The target was the damage-inducible protein DinB from Acidobacteriaceae, possibly a single domain of it.

Target sequence: MYVKELPGFGLPTLRAQIMHILNCEAFWIHTLQAAEYQDEDPADWSTIPDARRLQHCVGANTLAYLSGLTDEQLNTETELHFPDGDTAVRTPALILHHVLTHAFHHKGQIVSMCRILGHPAPDTDLNPIR

Starting nanobody, numbered sequentially along the chain: QVQLQESGGGLVQAGGSLRLSCAASGGTISYYKMGWFRQAPGKEREFVAASDSSLDLTYYADSVRGRFTISRDNAKNTVYLEMNSLKPEDTAVYYCAASKRMFSPRLGPEYYNFWGQGTQVTVSS

All structures and outcomes here were computed rather than measured, with each effect inferred from how the predicted interfaces scored against one another.

## Mutant 1: position 57

The first substitution was L to D at position 57 in the nanobody's CDR2, where the leucine had no stable contact with the target. The mutant ranked better than the starting design and became the current lead.

The aspartate made no stable contact either. In CDR3, P105 gained packing against target D44, while F103 lost contact with target H30. These small shifts did not explain the gain.

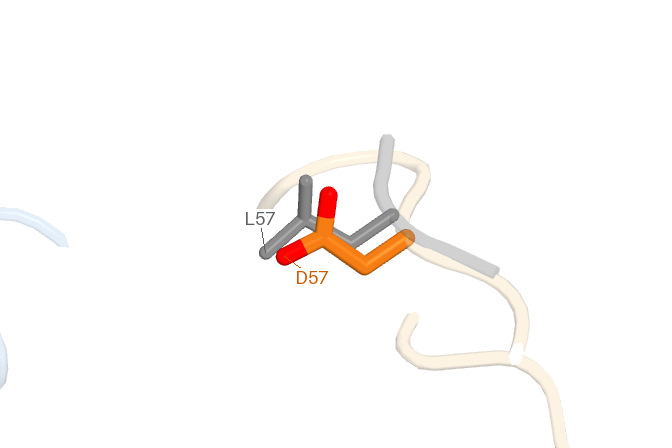
L to D at position 57, with the old side chain gray and the new one orange; target residues, blue in these close-ups, are too distant to appear. Dashes in these pictures mark polar contacts in a single prediction; the description keeps to bonds found in a majority of the models.

## Mutant 2: position 100

Next came K to W at position 100 in CDR3. The lysine lay against target loop residues E36, Y37 and Q38, with a salt bridge to E36 and a backbone-to-backbone hydrogen bond to Q38. The calculation strongly disfavored this mutant.

No reliable binding mode emerged. Tryptophan is bulky and uncharged, so it probably fitted this acidic loop poorly, and it could not replace the salt bridge.

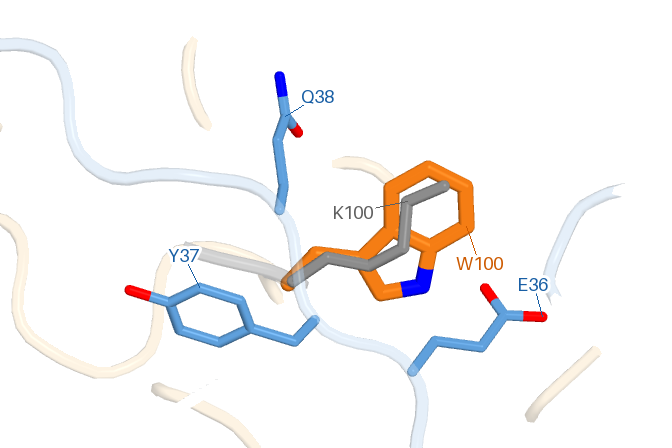
K to W at position 100, beside target E36, Y37 and Q38.

## Mutant 3: positions 111 and 114

This mutant combined two CDR3 substitutions, Y to D at position 111 and F to M at position 114. The tyrosine had no lasting target contact, and the phenylalanine only grazed target E36. The pair came out ahead in the prediction, and both were carried forward.

Neither new residue engaged the target steadily. However, binder R101 gained a hydrogen bond to the backbone of target D39, and binder R106 a salt bridge with target D41. Either substitution may have helped CDR3 settle against the acidic loop.

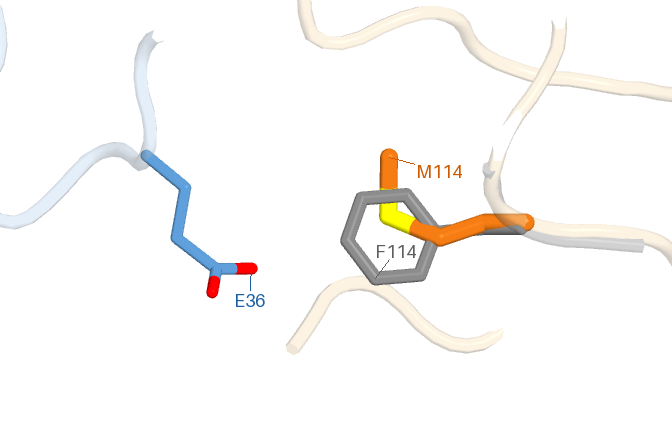
F to M at position 114, near target E36.

## Mutant 4: positions 100 and 104

In CDR3, K to R at position 100 was paired with S to N at position 104. The lysine held target E36 through Q38, and the serine's backbone hydrogen-bonded to target E40. The mutant was far inferior by the score.

The model could not place it with confidence. Arginine preserved the positive charge, so charge alone did not protect this pair. Both replacements were larger, and either might have crowded the interface.

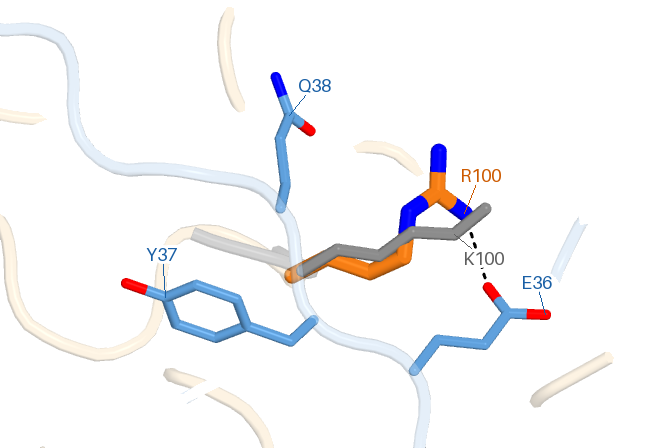
K to R at position 100, with target E36, Y37 and Q38.

## Mutant 5: positions 103 and 105

The substitutions were F to I at position 103 and P to F at position 105, both in CDR3. F103 packed against target helix residues A26, L54, C57, V58 and N61 and loop residues Y37 and E40, and its backbone hydrogen-bonded to E40. P105 rested on target D44 and W45. This mutant ranked much worse.

Its position on the target was unresolved. Isoleucine may have underfilled the ring's largely hydrophobic pocket, or losing proline may have loosened CDR3.

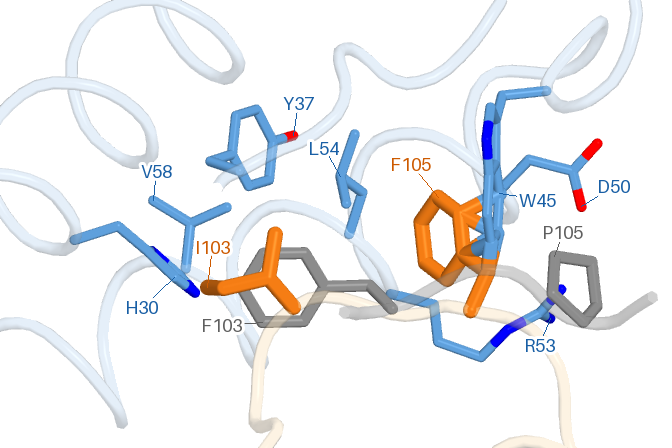
F to I at position 103 and P to F at position 105, among target residues including Y37, W45, L54 and V58.

## Mutant 6: position 31

In CDR1, the substitution was Y to N at position 31. The tyrosine touched target H30, Q33 and A35, hydrogen-bonding to Q33 and, through its backbone, to H30. The prediction came out about level, and the current lead stayed.

Asparagine kept the packing and the backbone bond but not the bond to Q33, while binder Y32 lost contact with target A35. The aromatic ring at 31 appeared dispensable.

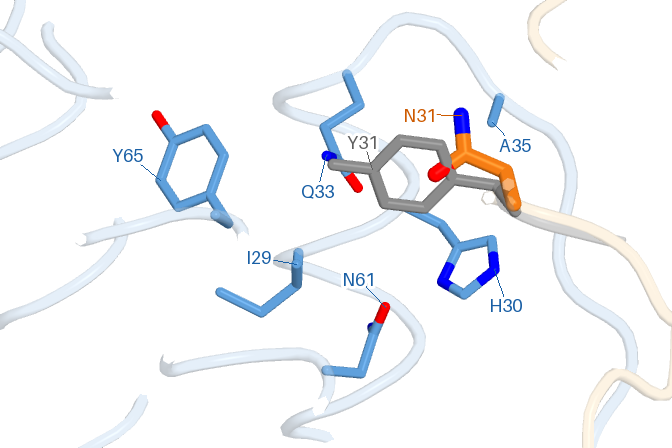
Y to N at position 31, near target H30, Q33 and A35.

## Mutant 7: positions 32 and 55

Here Y to R at position 32 in CDR1 accompanied L to Y at position 55 in CDR2. Y32 packed on target A35 and hydrogen-bonded to the backbone of target E36, while L55 touched target C57. The mutant fell far behind in the prediction.

No dependable complex was modelled. Arginine may have lacked the shape for the tyrosine's contacts, or a ring at 55 may have been too large beside the target helix.

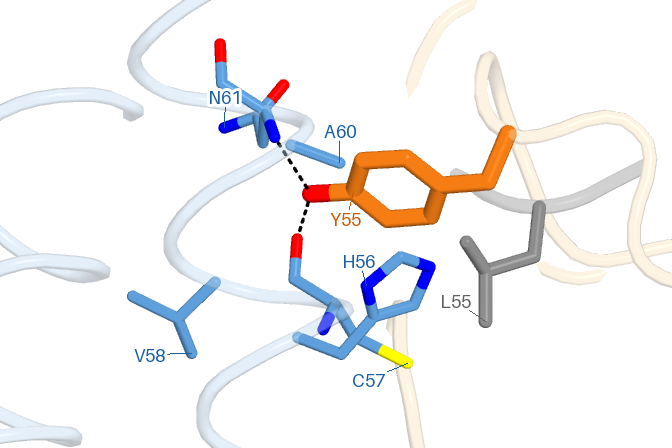
L to Y at position 55, facing target H56, C57, V58, A60 and N61.

## Mutant 8: position 52

The substitution was D to N at position 52 in CDR2, where the aspartate made no consistent target contact. Superior by the score, this mutant became the current lead.

Asparagine also stayed clear of the target, though binder R101 gained packing on target D39. Removing a negative charge might have suited an acidic partner, but the earlier gains had added aspartates elsewhere, so net charge was no general explanation.

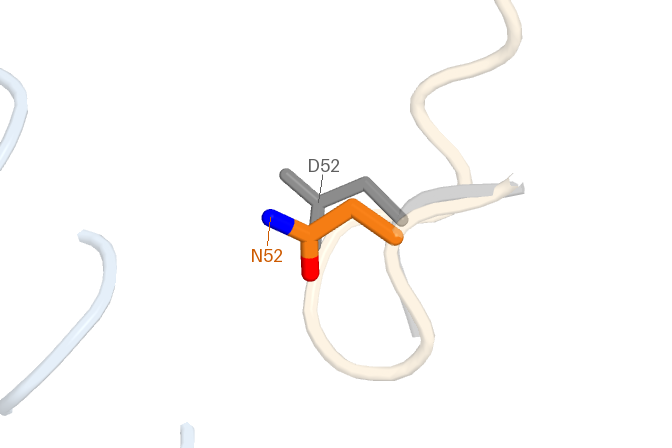
D to N at position 52, with no target residue near enough to draw.

## Mutant 9: position 101

This mutant carried R to F at position 101 in CDR3. The arginine ran along target Q38, D39 and E40 and hydrogen-bonded to the backbone of D39. It ranked far worse than the current lead.

The prediction settled on no convincing arrangement. A phenyl ring offers neither positive charge nor hydrogen-bond donors, which likely made it a poor partner for this acidic stretch.

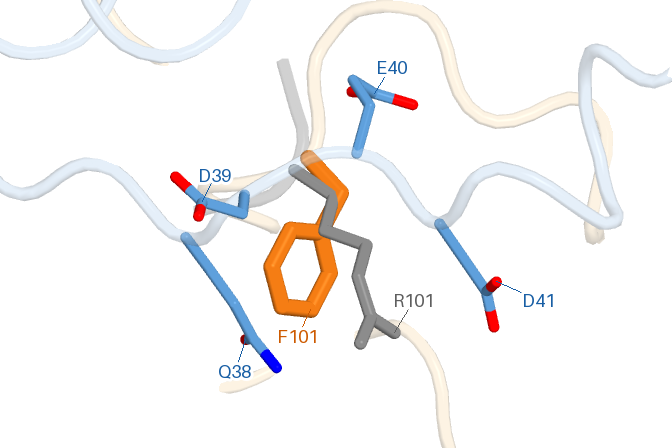
R to F at position 101, laid onto the earlier design's pose beside target Q38, D39, E40 and D41.

## Mutant 10: positions 31 and 32

CDR1 received Y to L at position 31 and Y to E at position 32. Y31 touched target H30, Q33 and A35, with a backbone bond to H30. Y32 touched target A35 and E36 and bonded to the E36 backbone. The pair was heavily disfavored by the calculation.

Its docking was uncertain. Since position 31 had tolerated asparagine, suspicion fell more on 32, where glutamate removed the ring and put a negative charge near target E36. Leucine's part was not tested separately.

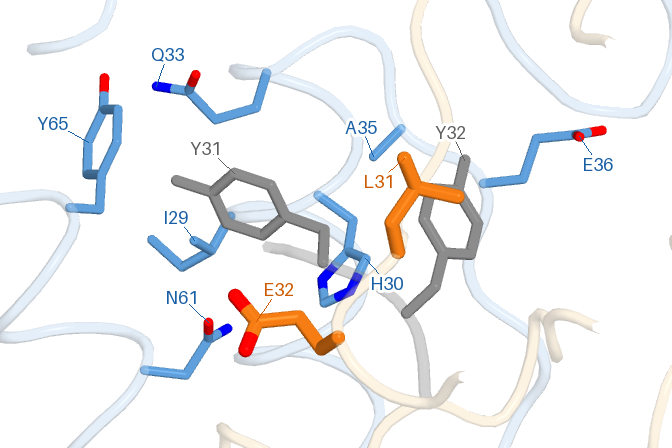
Y to L at position 31 and Y to E at position 32, laid onto the earlier design's pose near target H30, Q33, A35 and E36.

## Mutant 11: position 104

The substitution was S to F at position 104 in CDR3, where the serine's backbone bonded to target E40. The score rated this mutant far inferior.

Phenylalanine packed on target D44 and W45, but the bond to E40 disappeared. Binder R101 exchanged its contacts with target D39 for salt bridges to E40 and D44, and binder Y32 lost its packing on target E36. The large ring probably displaced CDR3, a cost the new contacts did not repay.

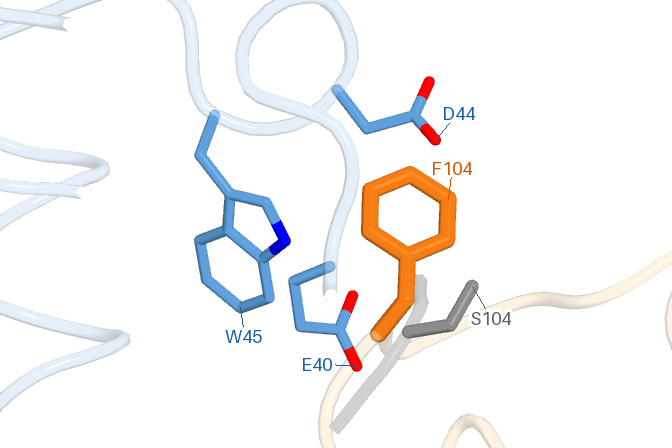
S to F at position 104, with target E40, D44 and W45.

## Mutant 12: positions 32 and 111

Y to L at position 32 in CDR1 was combined with D to N at position 111 in CDR3. Y32 lay on target A35 and E36 and bonded to the E36 backbone, whereas D111 had no persistent contact. The result came out far behind in the prediction.

No trustworthy pose was found. Like arginine and glutamate, leucine presumably could not reproduce tyrosine's flat ring and hydroxyl, although an indirect effect from position 111 remained possible.

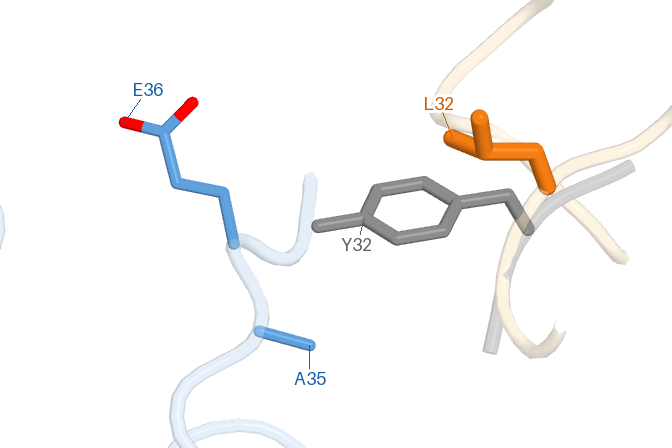
Y to L at position 32, next to target A35 and E36.

## Mutant 13: positions 31 and 102

This mutant joined Y to N at position 31 in CDR1 with M to V at position 102 in CDR3. Y31 touched target H30, Q33 and A35, with a backbone bond to H30, and M102 touched target H30 and N61. The calculation favored the pair, making it the current lead.

N31 kept only the packing on H30 and A35. V102 packed on target H30 and Y37, and its backbone bonded to target E40. Binder S54 gained contact with target C57, while binder Y32 lost packing on target A35, and K100 on target Y37 and Q38. The smaller side chains may have let the nanobody reseat slightly, but this comparison could not assign credit.

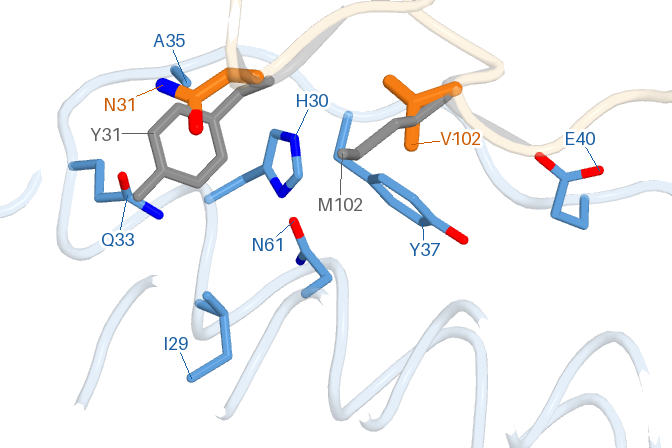
Y to N at position 31 and M to V at position 102, near target H30, A35, Y37, E40 and N61.

## Mutant 14: positions 56 and 102

The substitutions were D to G at position 56 in CDR2 and V to M at position 102 in CDR3. D56 had no regular target contact, while V102 touched target H30 and Y37 and made its backbone bond to E40. The mutant ranked about the same and was not kept.

Glycine made no steady contact, and methionine touched only target N61. Neither the aspartate nor the valine seemed essential.

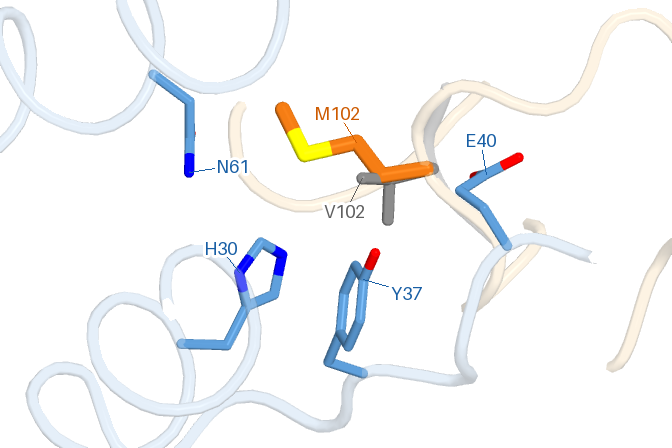
V to M at position 102 in the double mutant, with target H30, Y37, E40 and N61.

## Mutant 15: position 102

Here V to M at position 102 was made alone, replacing the residue that contacted target H30, Y37 and E40. By the score it was roughly equal to the current lead, which kept its valine.

Methionine again touched N61, while binder N31 gained a hydrogen bond to target Q33 and binder K100 regained packing on target Q38. Valine therefore could not clearly account for mutant 13's gain. That pointed toward N31, though only tentatively, since it had been neutral in mutant 6.

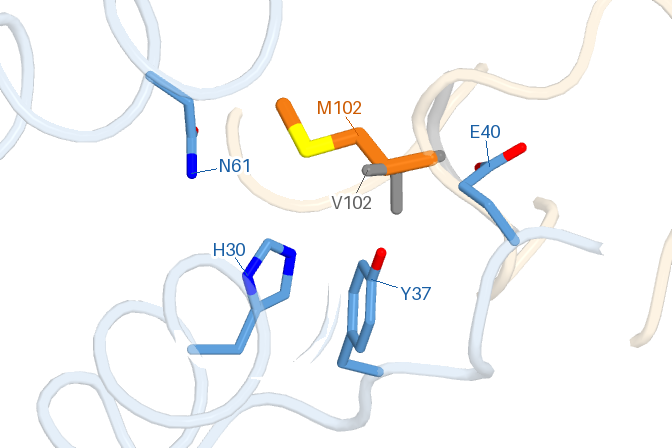
V to M at position 102 alone, among target H30, Y37, E40 and N61.

## Mutant 16: positions 103 and 104

In CDR3, F to N at position 103 was paired with S to H at position 104. F103 filled the pocket that included target A26, Y37, L54 and V58, and both residues bonded to target E40 through their backbones. This mutant ranked far worse.

The model found no secure placement. A small polar residue probably suited the hydrophobic pocket poorly, and histidine, like the other replacements at 104, may have been too large.

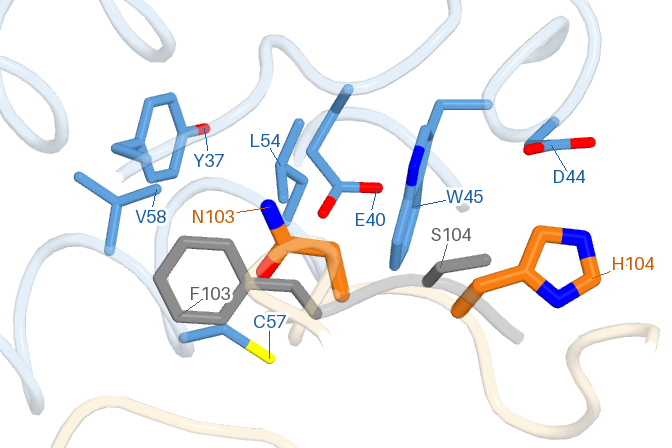
F to N at position 103 and S to H at position 104, laid onto the earlier design's pose near target Y37, E40, W45, L54 and V58.

## The design and its target

Mutant 13 was the best overall, ranking far better than the start, with a confidently predicted interface. It carried Y to N at position 31, D to N at 52, L to D at 57, M to V at 102, Y to D at 111 and F to M at 114.

Its sequence was: QVQLQESGGGLVQAGGSLRLSCAASGGTISNYKMGWFRQAPGKEREFVAASNSSLDDTYYADSVRGRFTISRDNAKNTVYLEMNSLKPEDTAVYYCAASKRVFSPRLGPEDYNMWGQGTQVTVSS

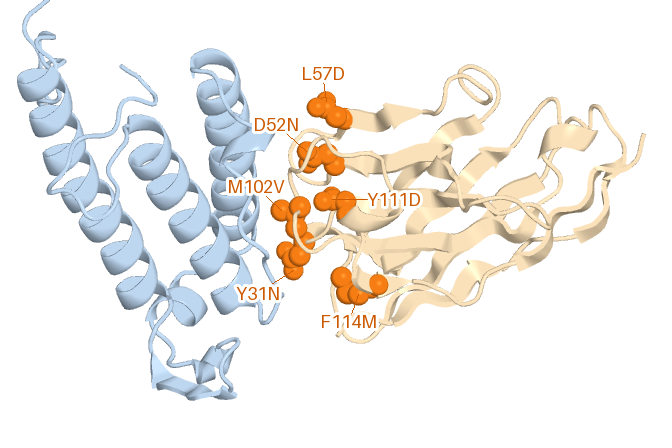
The whole final complex, with the target pale blue, the binder pale orange and the side chains that differ from the start as orange spheres.

The predictions favored keeping CDR3's central contacts and making changes around them, as four of the six retained substitutions had no steady target contact. Along the target's acidic stretch from E36 to D44, they favored the binder's positive side chains: K100 at E36, R101 along Q38 to E40, and the untested R106 at D41 and D44. Position 104 appeared to need a small residue such as serine, with its backbone bonded to target E40.

The favored designs also kept F103 in the target's hydrophobic pocket, P105 against target W45, Y32 at target E36 and L55 at target C57, though these were only ever changed in pairs. Position 31 accepted tyrosine or asparagine, and 102 accepted valine or methionine. The clearest choices to avoid, by the calculation, were aromatic replacements at 100, 101 or 104, followed by loss of the rings at 32 and 103.